# Editing a minibinder against a putative pre-16S rRNA nuclease

The target is a putative pre-16S rRNA nuclease from Bacteroidales.

Target sequence: MGRIVALDIGRKRTGVAATDILRITPNGLGYQPTGSVADWLKAYAEWEPVDLIVIGKPTQVDGSDSESVKYIEPVVNRLQKILPDIEIVRHDERFTTVLAHRAMIEGGLSKMKRREKGLADEVSAVIILQGFMESRFYQEKYR

Starting binder sequence: REELIRKFHREFLKGLPDSPSNRKYAKAVIETVRDGGTSEEFIKRYRKTFSAKQRVQAVIALRSIRKRLAEALAQ

Co-folded model of the target and the binder:
Amino acid sequence: MGRIVALDIGRKRTGVAATDILRITPNGLGYQPTGSVADWLKAYAEWEPVDLIVIGKPTQVDGSDSESVKYIEPVVNRLQKILPDIEIVRHDERFTTVLAHRAMIEGGLSKMKRREKGLADEVSAVIILQGFMESRFYQEKYR
Amino acid sequence: REELIRKFHREFLKGLPDSPSNRKYAKAVIETVRDGGTSEEFIKRYRKTFSAKQRVQAVIALRSIRKRLAEALAQ
């Protein structure tokens, strides 16, 4: 059984999260530059078993499919090329930003700390992964 | 139940970078699960002990671990 890795792909930064081997807990792994995150994940997968990559699917709330496609699809295409044996799944991220913000408030973070570079990206990736693990699709197909 | 919690502790720890801070963090999260504590209780108890990232991670981890434990016990 391999880990599930989730990516919250942004223009410049990509938040990263992964499960343990038993897929009990989604854990944040920080963020990577979007331009090199695929190569980072290839290196990670050489040391950690990875079976599945979950990519946040941009929503209508963000307003622009073309803008999101411009920086998300190149990453997906690169991953398919360099990690062809690892399945890629898209997961709805409509509420990820709101849920990430809520988790930070519940964790007792000040307004200034909640704006720390990369923290929201990392938390968003964890929330994408958590939401995917709780989804009917995941429960029916991978459990 | 206790055997399953020990298994979850080992695997949760393996999902984190190995450090004294993360070992203490994982133990605190697992003890909170064992005791039936809430995320609010965890944050109140450990606000000064763990980093901002660990505290946010704990909010999420407690939910996930409790859900998986409940599912495993229902089988």
């Amino acid at each position: 059984m391999g880990r599930i890795v989730a990516l919250d792909i942004g223009r410049k930064r990509t938040g990263v999260a992964a499960t343990d081997i038993l897929r009990i807990t989604p854990n944040g792994l920080g963020y990577q530059p979007t331009g090199s995150v695929a190569d980072w994940l290839k290196a990670y997968a050489e040391w950690e078993p990875v079976d599945l990559i979950v990519i946040g699917k941009p929503t209508q709330v963000d307003g622009s499919d073309s803008e999101s496609v411009k920086y998300i699809e190149p990453v997906v295409n690169r991953l398919q090329k360099i990690l062809p044996d690892i399945e890629i799944v898209r997961h709805d991220e409509r509420f990820t930003t709101v849920l990430a913000h809520r988790a930070m408030i519940e964790g007792g973070l000040s307004k200034m700390k909640r704006r720390e570079k990369g923290l929201a990206d990392e938390v968003s990736a964890v929330i994408i992964l958590q939401g995917f693990m709780e989804s009917r699709f995941y429960q029916e197909k991978y459990r | 139940r206790e055997e399953l919690i020990r298994k979850f502790h080992r695997e949760f720890l393996k999902g984190l970078p190995d450090s004294p801070s993360n070992r203490k963090y994982a133990k605190a999260v697992i003890e909170t699960v064992r005791d039936g504590g809430t995320s609010e209780e965890f944050i109140k108890r450990y606000r000064k002990t763990f980093s901002a990232k660990q505290r946010v991670q704990a909010v999420i981890a407690l939910r996930s671990i409790r859900k998986r434990l409940a599912e495993a016990l229902a089988q």

All structures and binding outcomes here are computed predictions, not measurements.

## R63P

Is the R63P candidate predicted to bind more strongly than the starting design?

No, it appears comparable. In the binder's helix 4, Arg63 forms a salt bridge with target Glu134, whereas proline finds no lasting partner. The bridge therefore seems dispensable. The starting design remains the template, the best design so far, on which each candidate is built and against which it is judged.

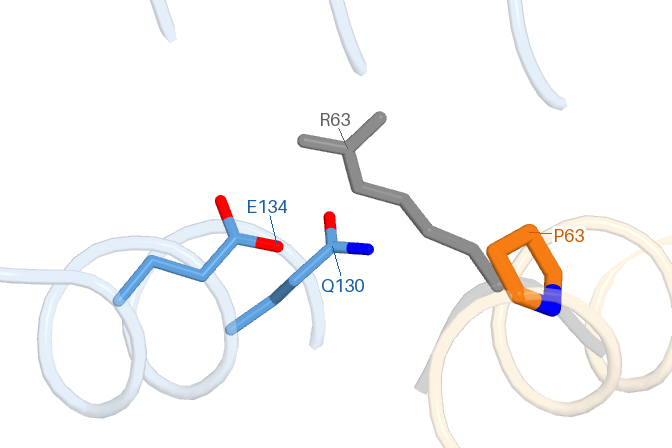
R63P near target Gln130 and Glu134, with the old side chain gray, the new one orange and target residues blue. Dashes in these pictures mark polar contacts in a single prediction; the text counts only contacts that most of the models share.

## I43S

Does I43S push the predicted affinity up or down?

Neither direction, it seems. Ile43, in the binder's helix 3, rests against target Gly107. Serine keeps that contact and adds a hydrogen bond to the backbone of target Glu106, perhaps only repaying the cost of shedding water. The edit is not kept.

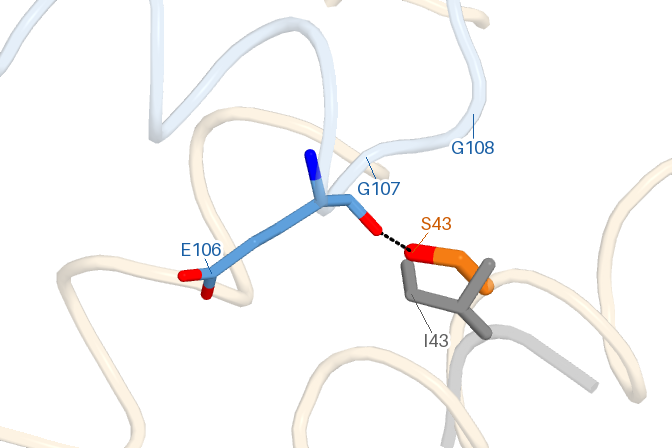
I43S beside target Glu106, Gly107 and Gly108.

## K53N and I60Y

Is binding preserved in the candidate with K53N and I60Y?

No, it is predicted to be reduced. In the binder's helix 4, Asn53 replaces lysine's salt bridge to target Glu122 with a hydrogen bond. Binder Tyr60 keeps isoleucine's contacts with target Ala103, Val126 and Ile127, but lies against Gln130 without the former backbone hydrogen bond. Either the lost charge pair or the bulky ring could be responsible, and neither edit is kept.

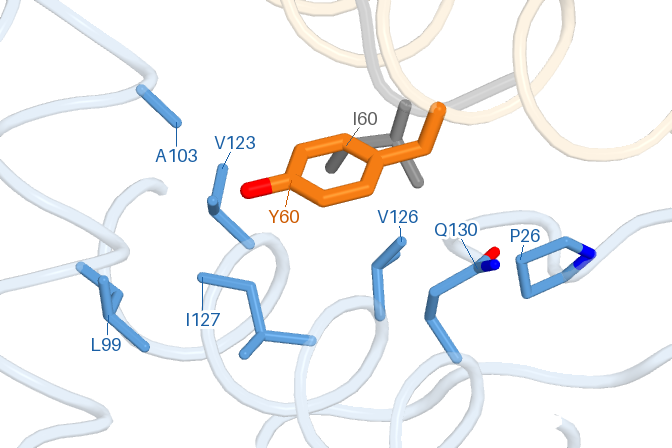
I60Y among target Pro26, Ala103, Val126, Ile127 and Gln130.

## E11L

Could E11L weaken the interaction with the target?

Yes, the prediction is a severe weakening. Glu11, in the binder's helix 1, touches target Leu22 and Ile24 while sitting near the like charge of Asp20. Leucine removes that repulsion, yet this candidate cannot be placed reliably on the target, so there are no new contacts to explain the result. The template stands.

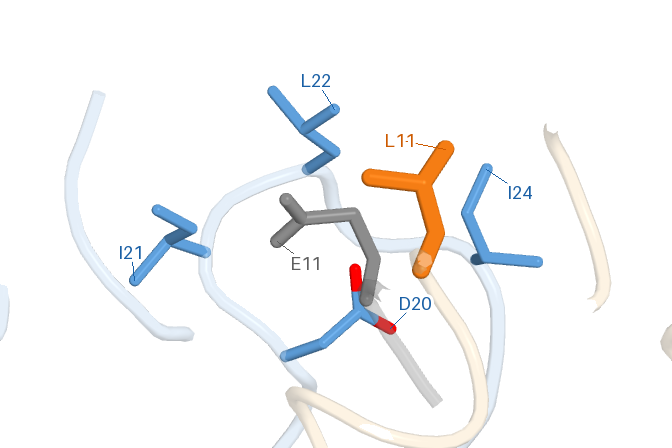
E11L with target Asp20, Ile21, Leu22 and Ile24.

## S64L

Is binding better after S64L, or not?

It is predicted to be worse. Ser64, in the binder's helix 4, hydrogen-bonds to target Gln130. Leucine presses against target Pro26 and Gln130 but has no hydroxyl, and its branched shape may fit too poorly to make up for the missing bond. The edit is dropped.

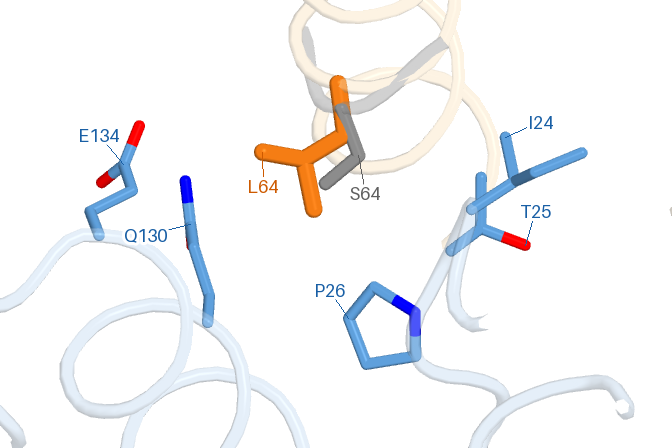
S64L near target Thr25, Pro26 and Gln130.

## G15Y

Would you expect G15Y to destabilise the complex?

Yes, the modelled complex is likely destabilised. Gly15, at the end of the binder's helix 1, hydrogen-bonds through its backbone to target Asn27. Tyrosine also bonds to Asn27 and spreads over target Arg3, Thr19 and Asp20, while binder Phe12 leaves target Thr25. Covering charged groups or losing glycine's backbone freedom may outweigh the added contact, and the template keeps glycine.

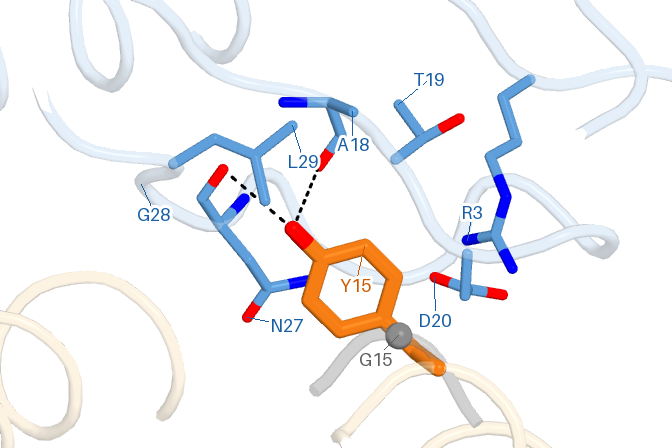
G15Y among target Arg3, Thr19, Asp20 and Asn27.

## V59P

Is the V59P candidate predicted to bind the target more strongly?

Yes, it appears to. Val59, in the binder's helix 4, touches target Glu106, while proline makes no persistent contact. Nearby, however, binder Ile60 settles against target Pro26 and Gln130, and binder Ser64 against target Thr25, although binder Gln57 loses a hydrogen bond to the Pro26 backbone. Proline usually disturbs a helix, and here it may shift its neighbours into a better fit. This candidate becomes the template.

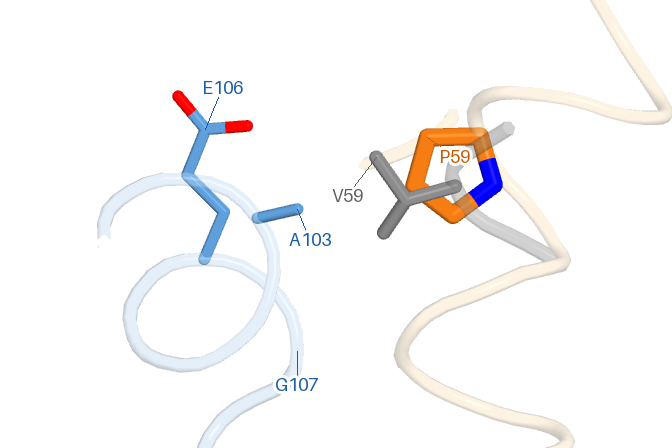
V59P near target Ala103, Glu106 and Gly107.

## E11D and E71D

Do E11D and E71D together move affinity up or down?

Down, and by a large predicted margin. Both edits shorten an acidic side chain. Binder Asp11 still touches target Leu22 and Ile24, and binder Asp71, in helix 4, retains the salt bridge to target Arg143. Elsewhere, binder Leu16 and Lys53 lose packing. The shorter side chains may pull the binder out of position, but the blame cannot be divided. Both edits are dropped.

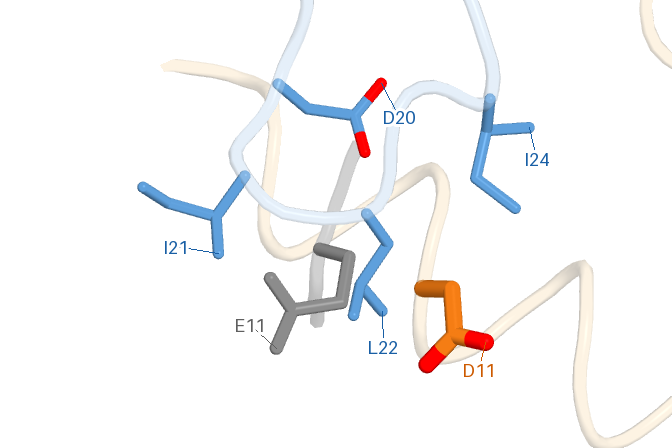
E11D with target Asp20, Ile21, Leu22 and Ile24.

## A61T

Is binding to the target preserved with A61T?

Yes, it is predicted to be essentially preserved. Ala61, in the binder's helix 4, only grazes target Thr25. The larger threonine makes fuller contact, but binder Ser64 loses its own contact with Thr25, suggesting that packing is merely redistributed. The template is unchanged.

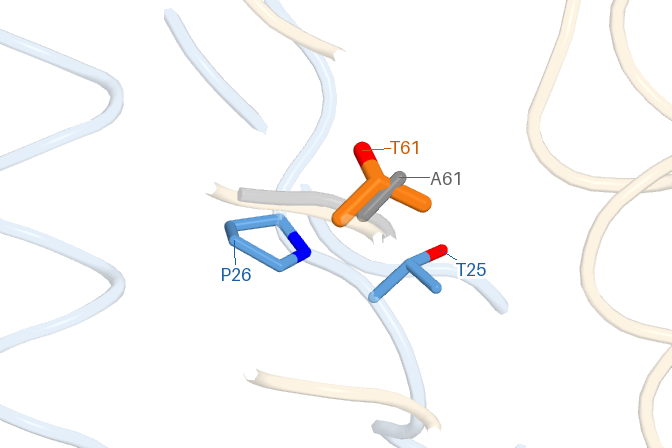
A61T beside target Thr25 and Pro26.

## R68I

Could R68I weaken the interaction?

Yes, it is expected to. Arg68, in the binder's helix 4, hydrogen-bonds to the backbone of target Leu22 and Arg23 and lies along Ile24. Isoleucine retains only the Ile24 contact. Those bonds to the loop seem worth more than relief from the nearby positive charge of target Arg143, so arginine stays.

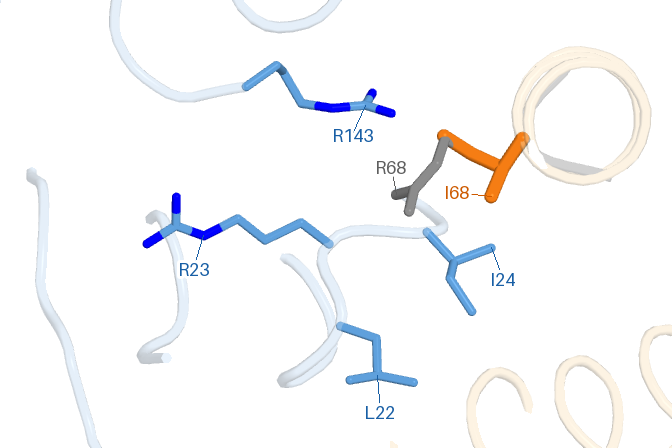
R68I near target Leu22, Arg23, Ile24 and Arg143.

## E11S

Is binding better after E11S, or not?

Better, according to the prediction. Where binder Glu11 holds a negative charge near target Asp20, serine hydrogen-bonds to Asp20 and to the backbone of target Leu22, while still touching Leu22. A small, neutral hydroxyl plausibly turns repulsion into attraction, which neither leucine nor aspartate can do. E11S joins V59P in the template.

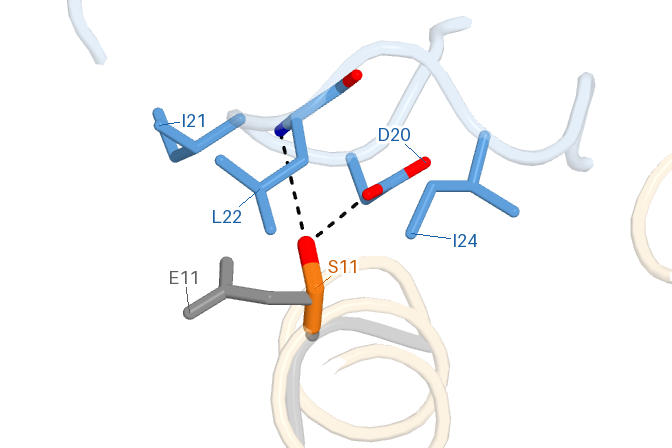
E11S with target Asp20, Ile21, Leu22 and Ile24.

## K53S and S64A

Would you expect K53S with S64A to destabilise the complex?

No, the modelled complex is likely stabilised. Binder Ser53 trades lysine's salt bridge to target Glu122 for a hydrogen bond. Binder Ser64 no longer bonds to target Gln130 in this template, and alanine keeps its contact with target Thr25. Binder Arg63 also switches partners, from target Glu134 to Glu106. Alanine's preference for helices may help, as may having no flexible lysine to immobilise, but neither edit is tested alone. Both enter the template.

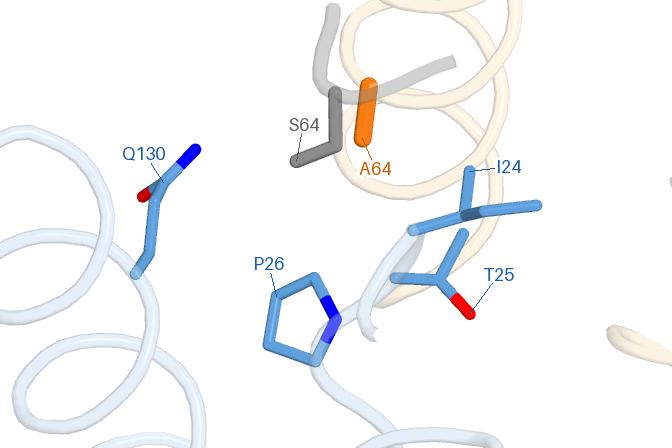
S64A near target Ile24, Thr25, Pro26 and Gln130.

## K14G and A64M

Is the candidate with K14G and A64M predicted to bind more strongly?

No, it appears comparable. Position 14, in the binder's helix 1, bonds to target Arg3 through its backbone, which glycine preserves. Binder Met64 exchanges alanine's contact with target Thr25 for Pro26, Gln130 and Met133. Flexible methionine may be easier to accommodate than leucine, though the two are tried in different templates. Neither edit is kept.

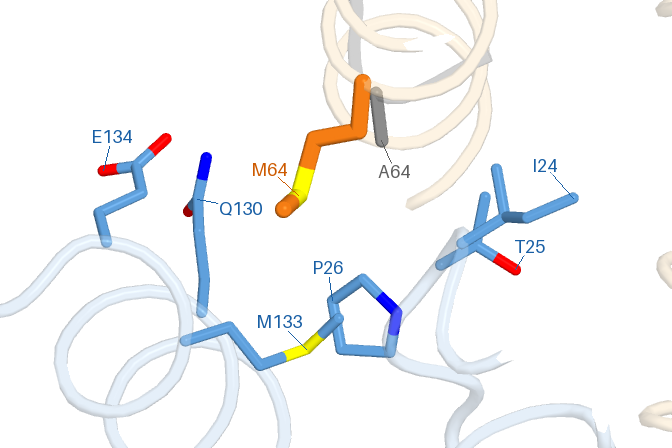
A64M among target Thr25, Pro26, Gln130 and Met133.

## R63S

Does R63S raise or lower the predicted affinity?

Neither, it seems. Binder Arg63 pairs with target Glu106, while the short serine has no stable contact. As with R63P, losing the salt bridge costs little, possibly because water solvates the separated charges well. The template stands.

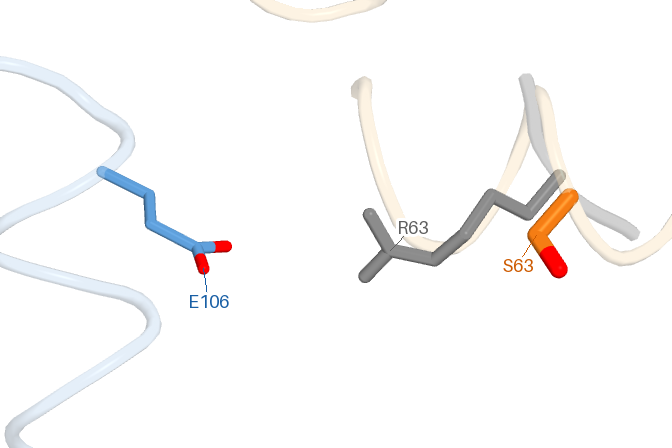
R63S beside target Glu106.

## A52I

Is binding preserved in the A52I candidate?

No, the computed binding is reduced. Ala52, in the binder's helix 4, sits against target Leu109 and Lys113. Isoleucine keeps both and also reaches target Leu119, so the local contacts do not explain the loss. Its branched bulk may crowd a site that alanine already fills. The edit is dropped.

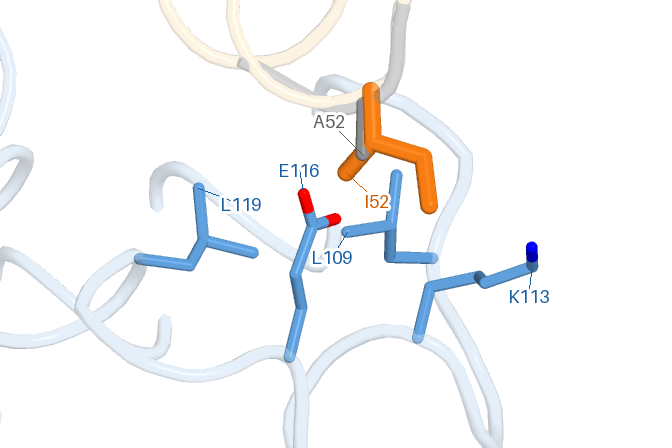
A52I among target Leu109, Lys113, Glu116 and Leu119.

## I43H and I60T

Could I43H with I60T weaken the interaction?

Yes, weaker binding is predicted. Binder His43 touches target Gly107 just as isoleucine does. Binder Thr60 stays on target Pro26 but leaves Val126 for Gln130. Reduced hydrophobic packing at position 60 is a plausible cause, although histidine may contribute. The template keeps both isoleucines.

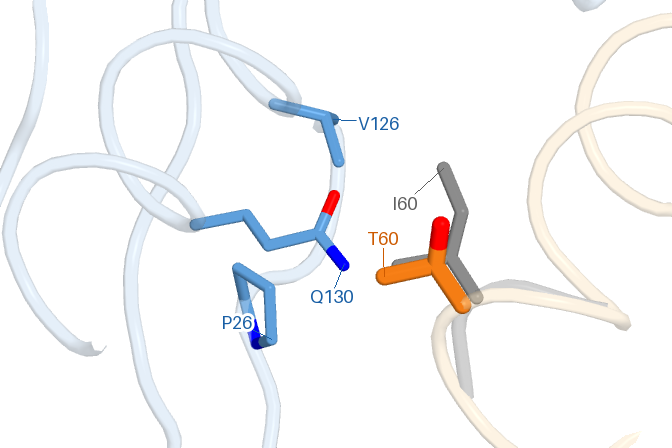
I60T near target Pro26, Val126 and Gln130.

## K14G and R55L

Is binding better after K14G and R55L, or not?

Not better; it is predicted to be about the same. Binder Gly14 again preserves the backbone bond to target Arg3. In the binder's helix 4, Arg55 hydrogen-bonds to the backbone of target Gly107, whereas leucine only brushes Gly107 and Leu109. That bond appears to add little, and the template is unchanged.

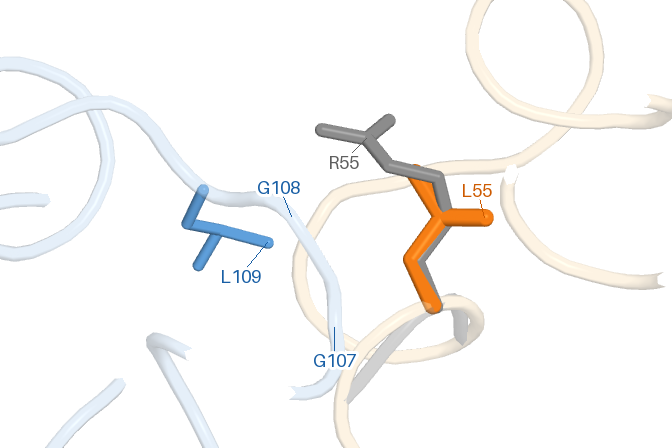
R55L beside target Gly107, Gly108 and Leu109.

## I65L and E71Q

Would you expect I65L with E71Q to destabilise the complex?

No, its predicted stability stays much the same. In the binder's helix 4, Leu65 keeps isoleucine's contact with target Thr25 and adds Ile24, while binder Gln71 gives up the salt bridge to target Arg143. The effects may each be small, or they may cancel. Neither edit is kept.

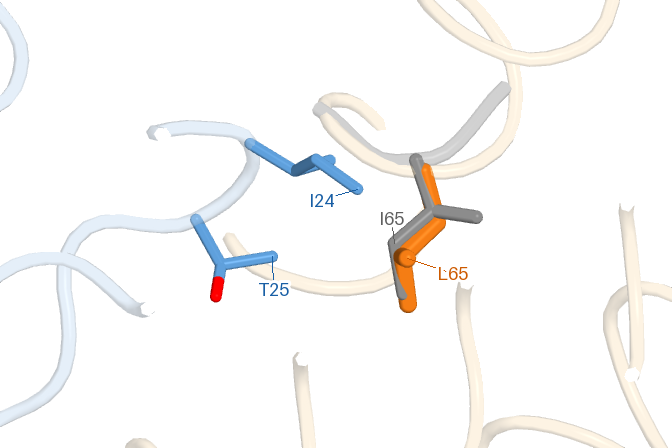
I65L beside target Ile24 and Thr25.

## E11S, K53S, V59P and S64A together

The best design overall carries these four edits. It has a confidently modelled interface and is predicted to bind far better than the starting design.

Final binder sequence: REELIRKFHRSFLKGLPDSPSNRKYAKAVIETVRDGGTSEEFIKRYRKTFSASQRVQAPIALRAIRKRLAEALAQ

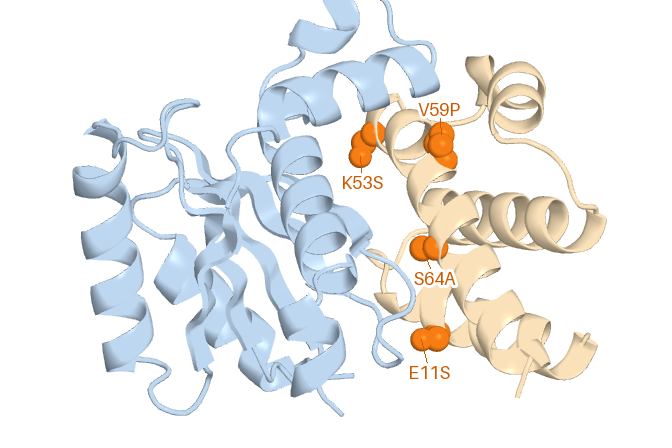
The whole final complex, with the target pale blue, the binder pale orange and side chains that differ from the start as orange spheres.

Along the target loop from Asp20 to Thr25, the predictions favor hydrogen bonding from a small, neutral serine at binder position 11 and a long arginine at 68. Binder Phe8 and Phe12 also pack there, though neither is varied.

Against the target's helices, they favor a small alanine at binder position 52 and, judging from paired edits, a medium-sized hydrophobic isoleucine at 60. Between these, the unedited binder Val56 sits among target Ala103, Met104, Leu109 and Val123. Proline is preferred to valine at binder position 59, and Ser53 and Ala64 are favored as a pair. Binder positions 14, 55, 61 and 63 appear tolerant of the replacements tried.

The predictions argue against leucine at binder position 11 or 64, tyrosine at 15 and isoleucine at 52 or 68, as well as the pairs K53N with I60Y, E11D with E71D, and I43H with I60T. Overall, they favor well-placed hydrogen bonds and compact side chains over added bulk.